# Side-chain swaps in a minibinder for a glutaredoxin family protein

The target is a glutaredoxin family protein from Actinomycetes.

Target sequence: MPAALPRIVLVGKPGCHLCEAARATVARVAADTGEEWVEHSILDDQQLHERYWERIPVLLVDGVQVDYWHVDEQRMRAALARGRRL

Starting minibinder: RHSGSFSPEIKRRREKLRLALLKIVAKAKTEEEGRKAIKAFLEKNGISFVEYPGSPEVYSIVALLETDDGRISFLFEYDKKTKEWRLIAGLQ

Here is the predicted structure of the unmutated complex.
Amino acid sequence: MPAALPRIVLVGKPGCHLCEAARATVARVAADTGEEWVEHSILDDQQLHERYWERIPVLLVDGVQVDYWHVDEQRMRAALARGRRL
Amino acid sequence: RHSGSFSPEIKRRREKLRLALLKIVAKAKTEEEGRKAIKAFLEKNGISFVEYPGSPEVYSIVALLETDDGRISFLFEYDKKTKEWRLIAGLQ
């Protein structure tokens, strides 16, 4: 089933309490919409660390930053509803 | 031409708010004092916010300013170990 790349990417790290809240929102919305998601940790990637360390958690949908620090469920759903771009 | 998404006027508004909020943060001597002062300022200025109070290590407020050019965010953190407030203004 893994033919499509996940549309939803959360950039964060373990032990970040804003990231825990964002992860819960992302997991719930992803389940509701049938979308897959992945998380990348800034602890595992120096380029992610340099780019995002002060802004985590960052939500990306289809490669576009939607929210950072606070992930808004309605904004996430709106981004997913726009569909994939070709 | 893909600089920031915010007009010069909105960038100036963000900077004025950032400076005012920094003064509030600098005066706050406790978690409660800062929490009350930050929220009072945000409420007075019609700025929405979300609190993240549940961590034993950090209390956070994310302020969400809606503008014609999009949402501007400010993050306030109180580190419960070092007992210091800090403010980070969003770059979007």
């Amino acid at each position: 089933m893994p033919a499509a790349l996940p549309r939803i990417v959360l950039v964060g790290k373990p032990g970040c309490h804003l990231c825990e809240a964002a992860r819960a929102t992302v997991a719930r919305v992803a389940a509701d919409t049938g979308e897959e998601w992945v998380e990348h940790s800034i602890l595992d990637d120096q380029q992610l660390h340099e780019r995002y360390w002060e802004r985590i958690p960052v939500l990306l949908v289809d490669g576009v930053q939607v929210d950072y620090w606070h992930v808004d469920e309605q904004r996430m759903r709106a981004a997913l509803a726009r569909g994939r771009r070709l | 031409r893909h600089s920031g998404s915010f007009s010069p006027e909105i960038k100036r508004r963000r900077e004025k708010l950032r400076l005012a909020l920094l003064k509030i943060v600098a005066k706050a001597k406790t978690e409660e004092e800062g929490r009350k002062a930050i929220k009072a300022f945000l409420e007075k200025n019609g700025i929405s916010f979300v609190e993240y109070p549940g961590s034993p290590e950090v209390y956070s407020i994310v302020a969400l300013l809606e503008t014609d050019d999009g949402r501007i965010s400010f993050l306030f953190e109180y580190d419960k170990k070092t007992k210091e407030w800090r403010l980070i203004a969003g770059l979007q």

Every structure and binding outcome described here is a computer prediction, not a measurement.

## Tyr52Asn

Problem: The binder's Tyr52 lies against the target's Leu18, Ala21 and His70 and hydrogen-bonds to His70. What happens if it becomes asparagine?

Solution: The design is predicted to bind worse, so the starting sequence remains the baseline. No reliable bound arrangement emerges. Asparagine can form hydrogen bonds, but it probably lacks the reach and broad surface with which tyrosine covers three target residues.

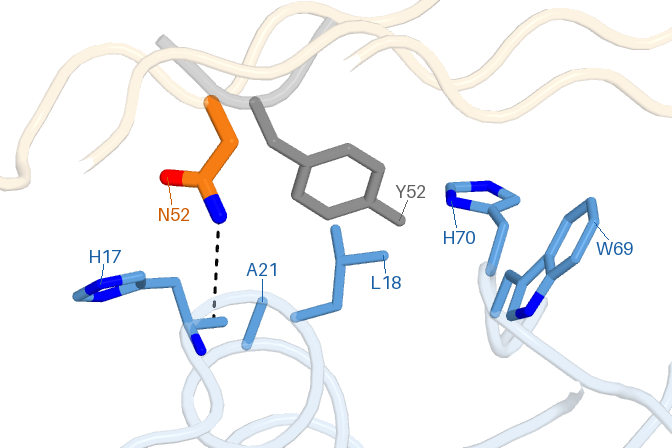
Tyr52Asn near the target's Leu18, Ala21 and His70, with the old side chain gray, the new one orange and target residues blue. Each close-up shows one of several predicted models, with close polar atoms joined by dashes; the text follows the consensus of the predictions, so the two can differ.

## Leu75Trp

Problem: Leu75, on the binder's third strand, rests on the target's Leu18 and Trp69. How does tryptophan fare here?

Solution: The predicted effect is strongly negative, and the swap is dropped. The binder's placement becomes uncertain. Tryptophan is hydrophobic like leucine, but its rigid double ring may not fit the space leucine fills.

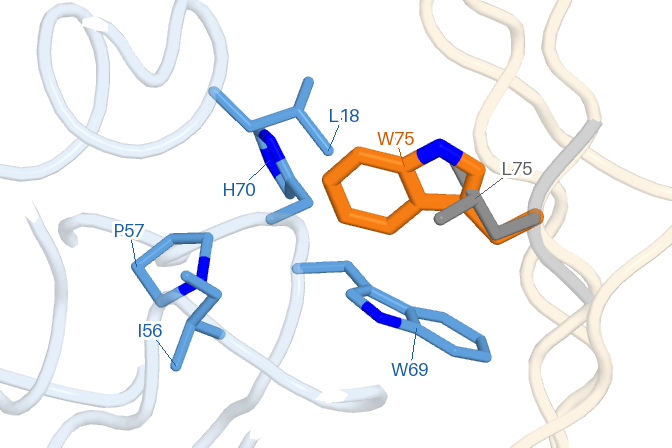
Leu75Trp overlaid on the earlier pose, with the target's Leu18, Ile56, Pro57, Trp69 and His70.

## Arg71Met

Problem: The binder's Arg71 forms a salt bridge with the target's Asp72, while sitting close to the like-charged target Arg75. What does uncharged methionine do?

Solution: It is expected to reduce affinity sharply, so Arg71 stays. The modelling settles on no convincing complex. Methionine cannot form a salt bridge, and that loss plausibly outweighs any relief from repulsion.

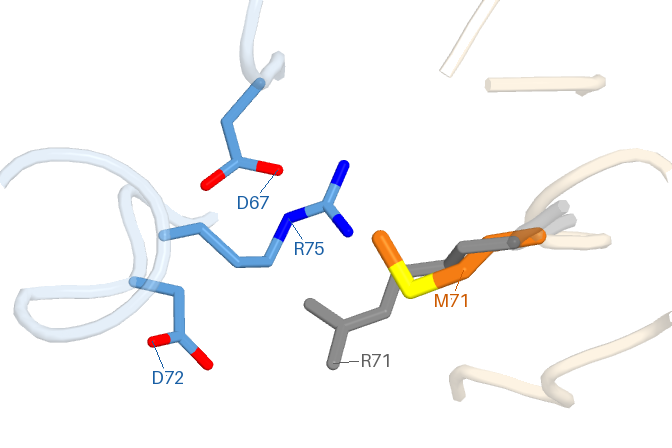
Arg71Met overlaid on the earlier pose, with the target's Asp67, Asp72 and Arg75.

## Ile10Leu

Problem: Ile10, in the binder's first helix, makes no lasting contact with the target. What follows from swapping it for its isomer, leucine?

Solution: The result is a large predicted gain, and this design becomes the baseline. Leu10 has no steady target contact either, but the interface shifts. The binder's Glu66 gains a salt bridge with the target's Arg75. Binder Arg71 trades its bridge to Asp72 for one to Asp67 and hydrogen-bonds to the backbone of target Val66, while binder Ser73 loses contact with Tyr68.

The effect appears indirect. Leucine generally suits helices better than isoleucine and may settle the fold that supports the binding strands.

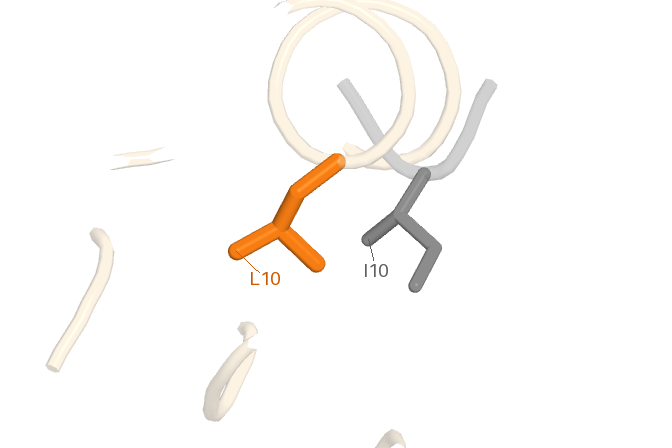
Ile10Leu, with no target residue close enough to be drawn.

## Phe74Lys

Problem: Phe74, on the binder's third strand, only grazes the target's Trp69. What is the effect of lysine here?

Solution: The design is expected to be a much weaker binder and is set aside. It has no dependable docked position. Side chains alternate sides along a strand, and both neighbours face the target, so Phe74 probably points into the binder's core, where a charge would be costly.

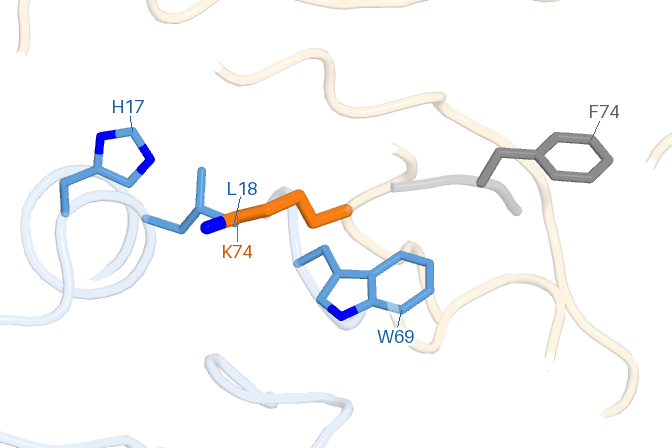
Phe74Lys overlaid on the earlier pose, with the target's His17, Leu18 and Trp69.

## Leu75Phe

Problem: In the baseline, the binder's Leu75 still contacts the target's Leu18 and Trp69. How does phenylalanine compare?

Solution: It is predicted to bind far worse, and leucine is retained. Phe75 touches the same two residues, but the hydrogen bond from binder Ser60 to target His17 disappears. As with tryptophan, the ring may be the wrong shape, here perhaps nudging the neighbouring strand out of position.

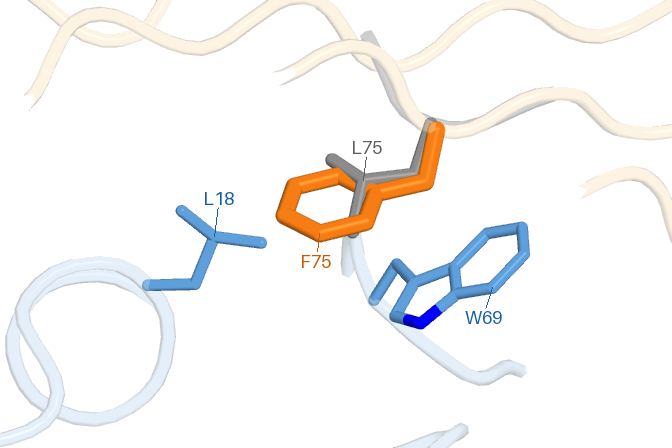
Leu75Phe beside the target's Leu18 and Trp69.

## Leu75Ile

Problem: Isoleucine has the same atoms as the binder's Leu75, arranged differently. How does it fare against the target's Leu18 and Trp69?

Solution: The predicted loss is large, and the baseline stands. No trustworthy binding mode is found. Isoleucine branches nearer the backbone without adding bulk, so size alone cannot explain all three swaps here. The site seems to depend on leucine's particular shape.

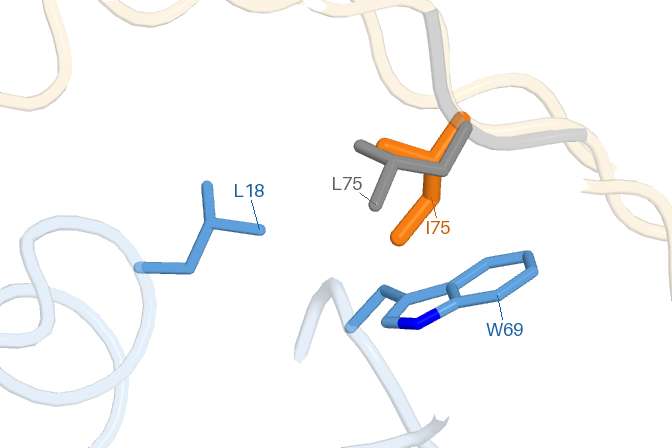
Leu75Ile overlaid on the earlier pose, with the target's Leu18 and Trp69.

## Ala89Glu

Problem: Ala89, on the binder's fourth strand, makes only glancing contact with the target's Trp69. What does glutamate bring?

Solution: The predicted effect is negative, so alanine stays. Glu89 hardly reaches Trp69 either. Binder Leu64 gains contact with His70 and Ser73 with Tyr68, but the target's Tyr68 loses its backbone hydrogen bond with binder Leu91 and its packing with Gln92. Binder Arg71 also loses its bond to the Val66 backbone. The larger, charged side chain may unsettle the strand's end.

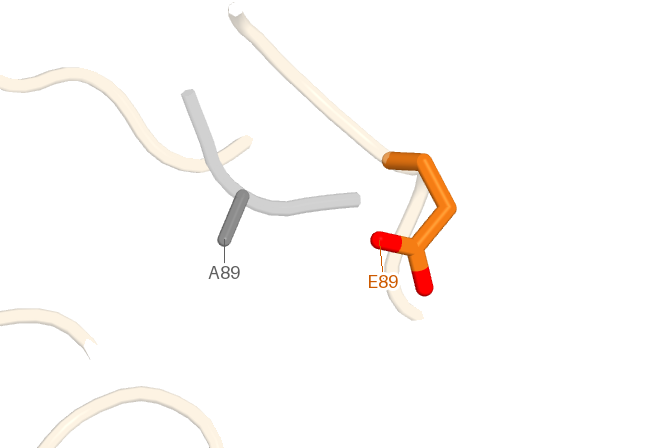
Ala89Glu, with the old binder overlaid on the new pose and no target residue close enough to be drawn.

## Val58Pro

Problem: Val58, on the binder's second strand, leans on the target's His17. What changes with proline?

Solution: The swap is expected to reduce affinity and is not kept. Pro58 only brushes His17, and binder Ser55 loses contact with it, although binder Glu57 moves against it. Proline restricts the backbone and lacks an amide hydrogen, so it probably reshapes this stretch.

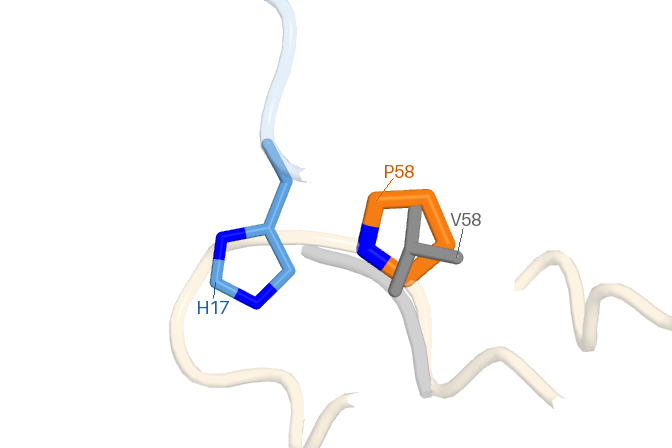
Val58Pro beside the target's His17.

## Leu64Met

Problem: Leu64, on the binder's second strand, just skims the target's Arg75. How does methionine perform?

Solution: This design is expected to be a stronger binder and becomes the baseline, with Leu10 carried along. Met64 packs against the target's His70. Its longer, unbranched chain probably reaches the ring more easily than leucine does.

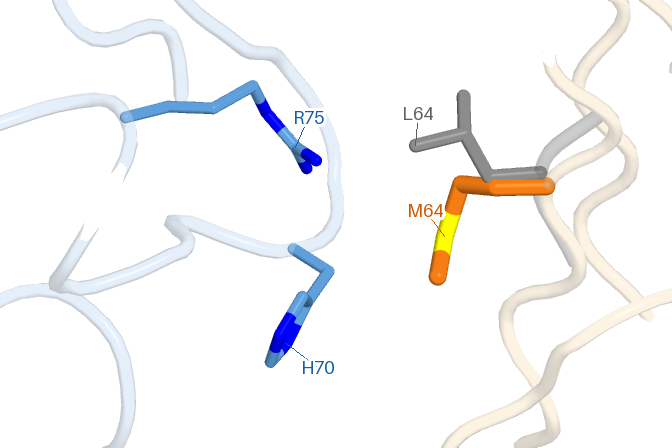
Leu64Met with the target's His70 and Arg75.

## Phe74Asn

Problem: The binder's Phe74 has only marginal contact with the target's Trp69. What if it becomes asparagine, which is polar but uncharged?

Solution: The design is predicted to bind much worse, so Phe74 remains. As with lysine, the complex cannot be modelled with confidence. Charge is therefore unlikely to be the whole explanation: both swaps remove a hydrophobic ring that probably supports the binder's fold.

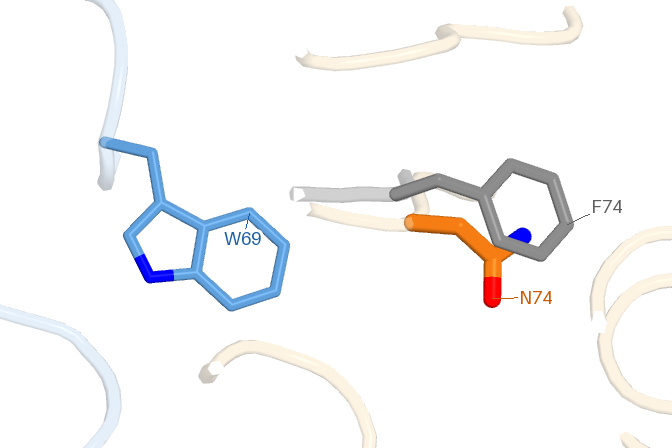
Phe74Asn overlaid on the earlier pose, with the target's Trp69.

## Ser73Asn

Problem: Ser73, on the binder's third strand, sits against the target's Trp69. What does asparagine do here?

Solution: It is expected to enhance affinity and joins Leu10 and Met64 in the baseline. Asn73 keeps the Trp69 contact and both packs against and hydrogen-bonds to the target's Tyr68. Binder Gln92 meanwhile shifts a hydrogen bond from the backbone of Tyr68 to that of Val66. The amide's extra reach probably lets it engage both aromatic residues.

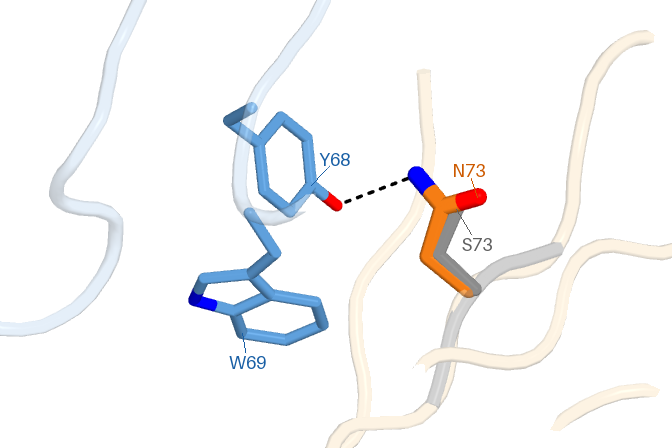
Ser73Asn with the target's Tyr68 and Trp69.

## Arg1Lys

Problem: The binder's first residue, Arg1, makes faint contact with the target's Val64. How does lysine compare?

Solution: Predicted binding is essentially unchanged, and the baseline keeps arginine. Lys1 has no consistent target contact. The swap preserves the charge at a chain end that probably contributes little.

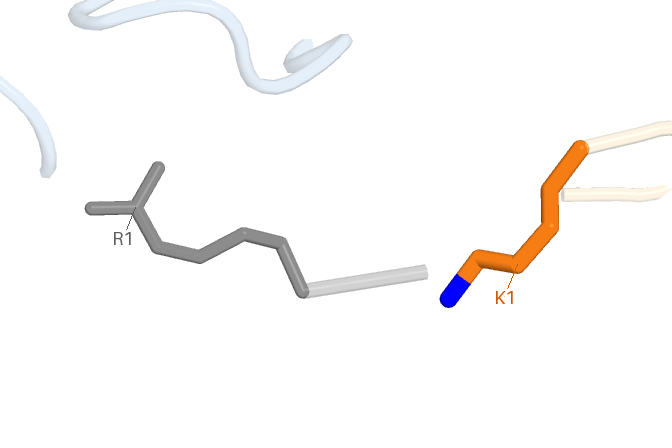
Arg1Lys, with the old binder overlaid on the new pose and no target residue close enough to be drawn.

## Leu91Phe

Problem: Leu91, on the binder's fourth strand, forms a backbone hydrogen bond with the target's Tyr68. What is the effect of phenylalanine?

Solution: The outcome is a predicted loss, and Leu91 stays. Phe91 keeps the backbone bond and packs against the target's Glu54, Arg55 and Trp69, while binder Gln92 gains a backbone bond with Arg55. However, the hydrogen bonds from binder Asn73 to Tyr68 and from Gln92 to the Val66 backbone vanish, as does binder Ile88's contact with Glu54. The ring's new contacts seem to displace more useful ones.

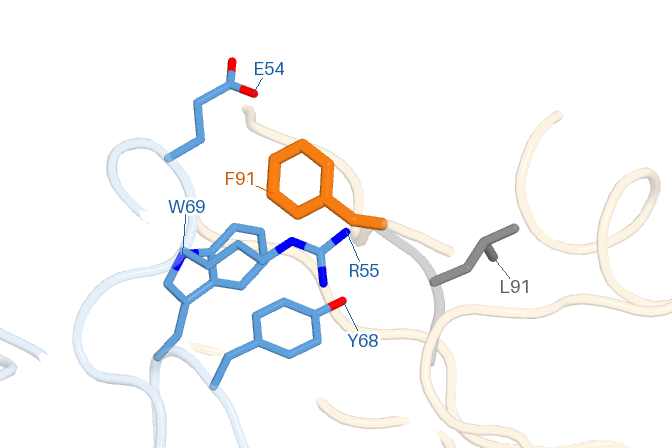
Leu91Phe with the target's Glu54, Arg55, Tyr68 and Trp69.

## Val50Ala

Problem: Val50, on the binder's first strand, rests on the target's His70. How does alanine fare?

Solution: The design is predicted to bind worse and is not adopted. Ala50 still touches His70, so no lost partner explains the result. Alanine may cover less of the ring, and it generally favors strands less than valine does.

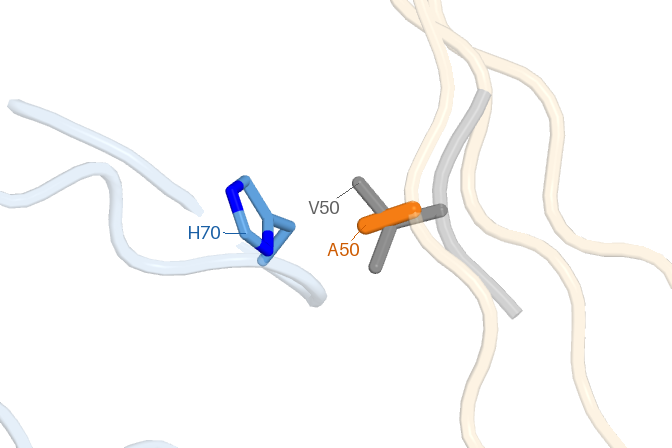
Val50Ala beside the target's His70.

## Glu66Arg

Problem: The binder's Glu66 forms a salt bridge with the target's Arg75. What follows when it becomes arginine?

Solution: The predicted effect is strongly negative, so glutamate is kept. Arg66 puts a positive charge next to the target's Arg75, which already has binder Arg71 nearby. Replacing attraction with repulsion is the likely cause.

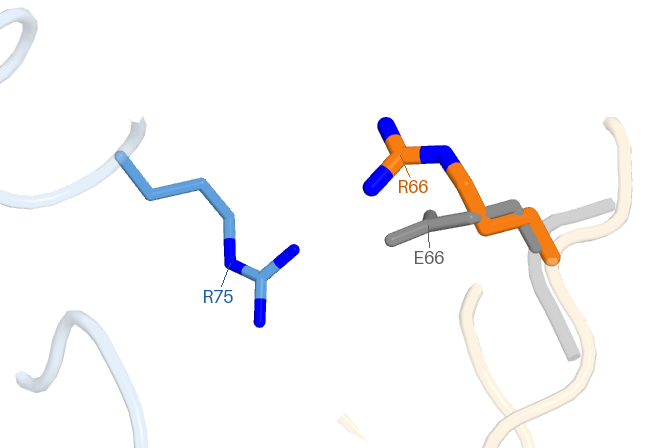
Glu66Arg beside the target's Arg75.

## Ser55His

Problem: Ser55, in a binder loop, lies against the target's His17. What does histidine change?

Solution: The predicted effect is about neutral, and serine stays. His55 also contacts His17, so the loop apparently has room for a ring. The salt bridge from binder Glu66 to target Arg75 is lost, which suggests that avoiding repulsion there matters more than the bridge itself.

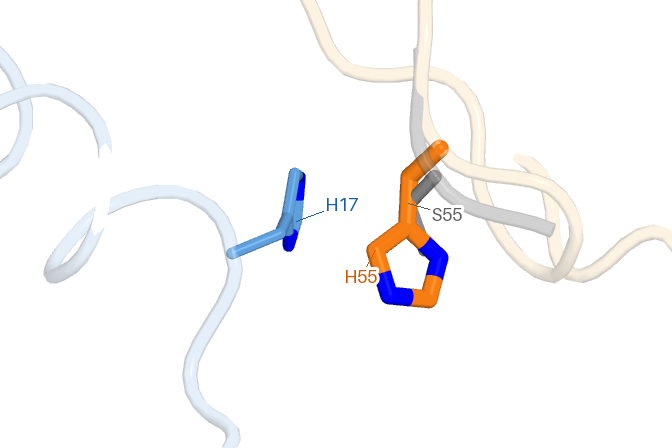
Ser55His beside the target's His17.

## The resulting binder

The best design overall is Ile10Leu/Leu64Met/Ser73Asn. It has a confidently modelled interface and is predicted to bind far better than the starting minibinder.

Final sequence: RHSGSFSPELKRRREKLRLALLKIVAKAKTEEEGRKAIKAFLEKNGISFVEYPGSPEVYSIVAMLETDDGRINFLFEYDKKTKEWRLIAGLQ

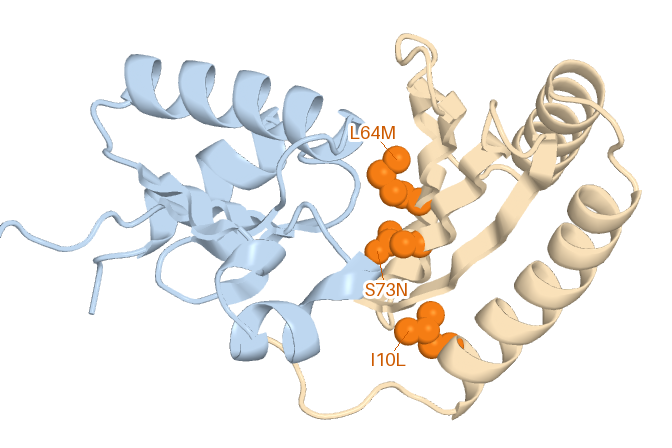
The whole final complex, with the target pale blue, the binder pale orange and side chains that differ from the start as orange spheres.

## What this target wants from a binder

The predictions favor close-fitting, mostly hydrophobic cover for the target's Leu18, Trp69 and His70. On the binder, that means leucine at 75, a tyrosine at 52 that also hydrogen-bonds to His70, valine at 50 and flexible methionine at 64. Val62 and Ile88 add packing but are untested.

Around this patch, the predictions favor matched polar groups. Binder Asn73 and the Leu91 backbone bond to the target's Tyr68, and binder Ser60 bonds to His17 while Val58 rests against it. Binder Arg71 pairs with the target's Asp67, and acidic Glu66 faces its Arg75. Behind the interface, Leu10 and Phe74 are favored, probably because they support the fold.

The swaps to avoid, by these predictions, are rings or isoleucine at 75, smaller side chains at 50 and 52, polar residues at 74, proline at 58, glutamate at 89, phenylalanine at 91, removal of the charge at 71 and a positive charge at 66.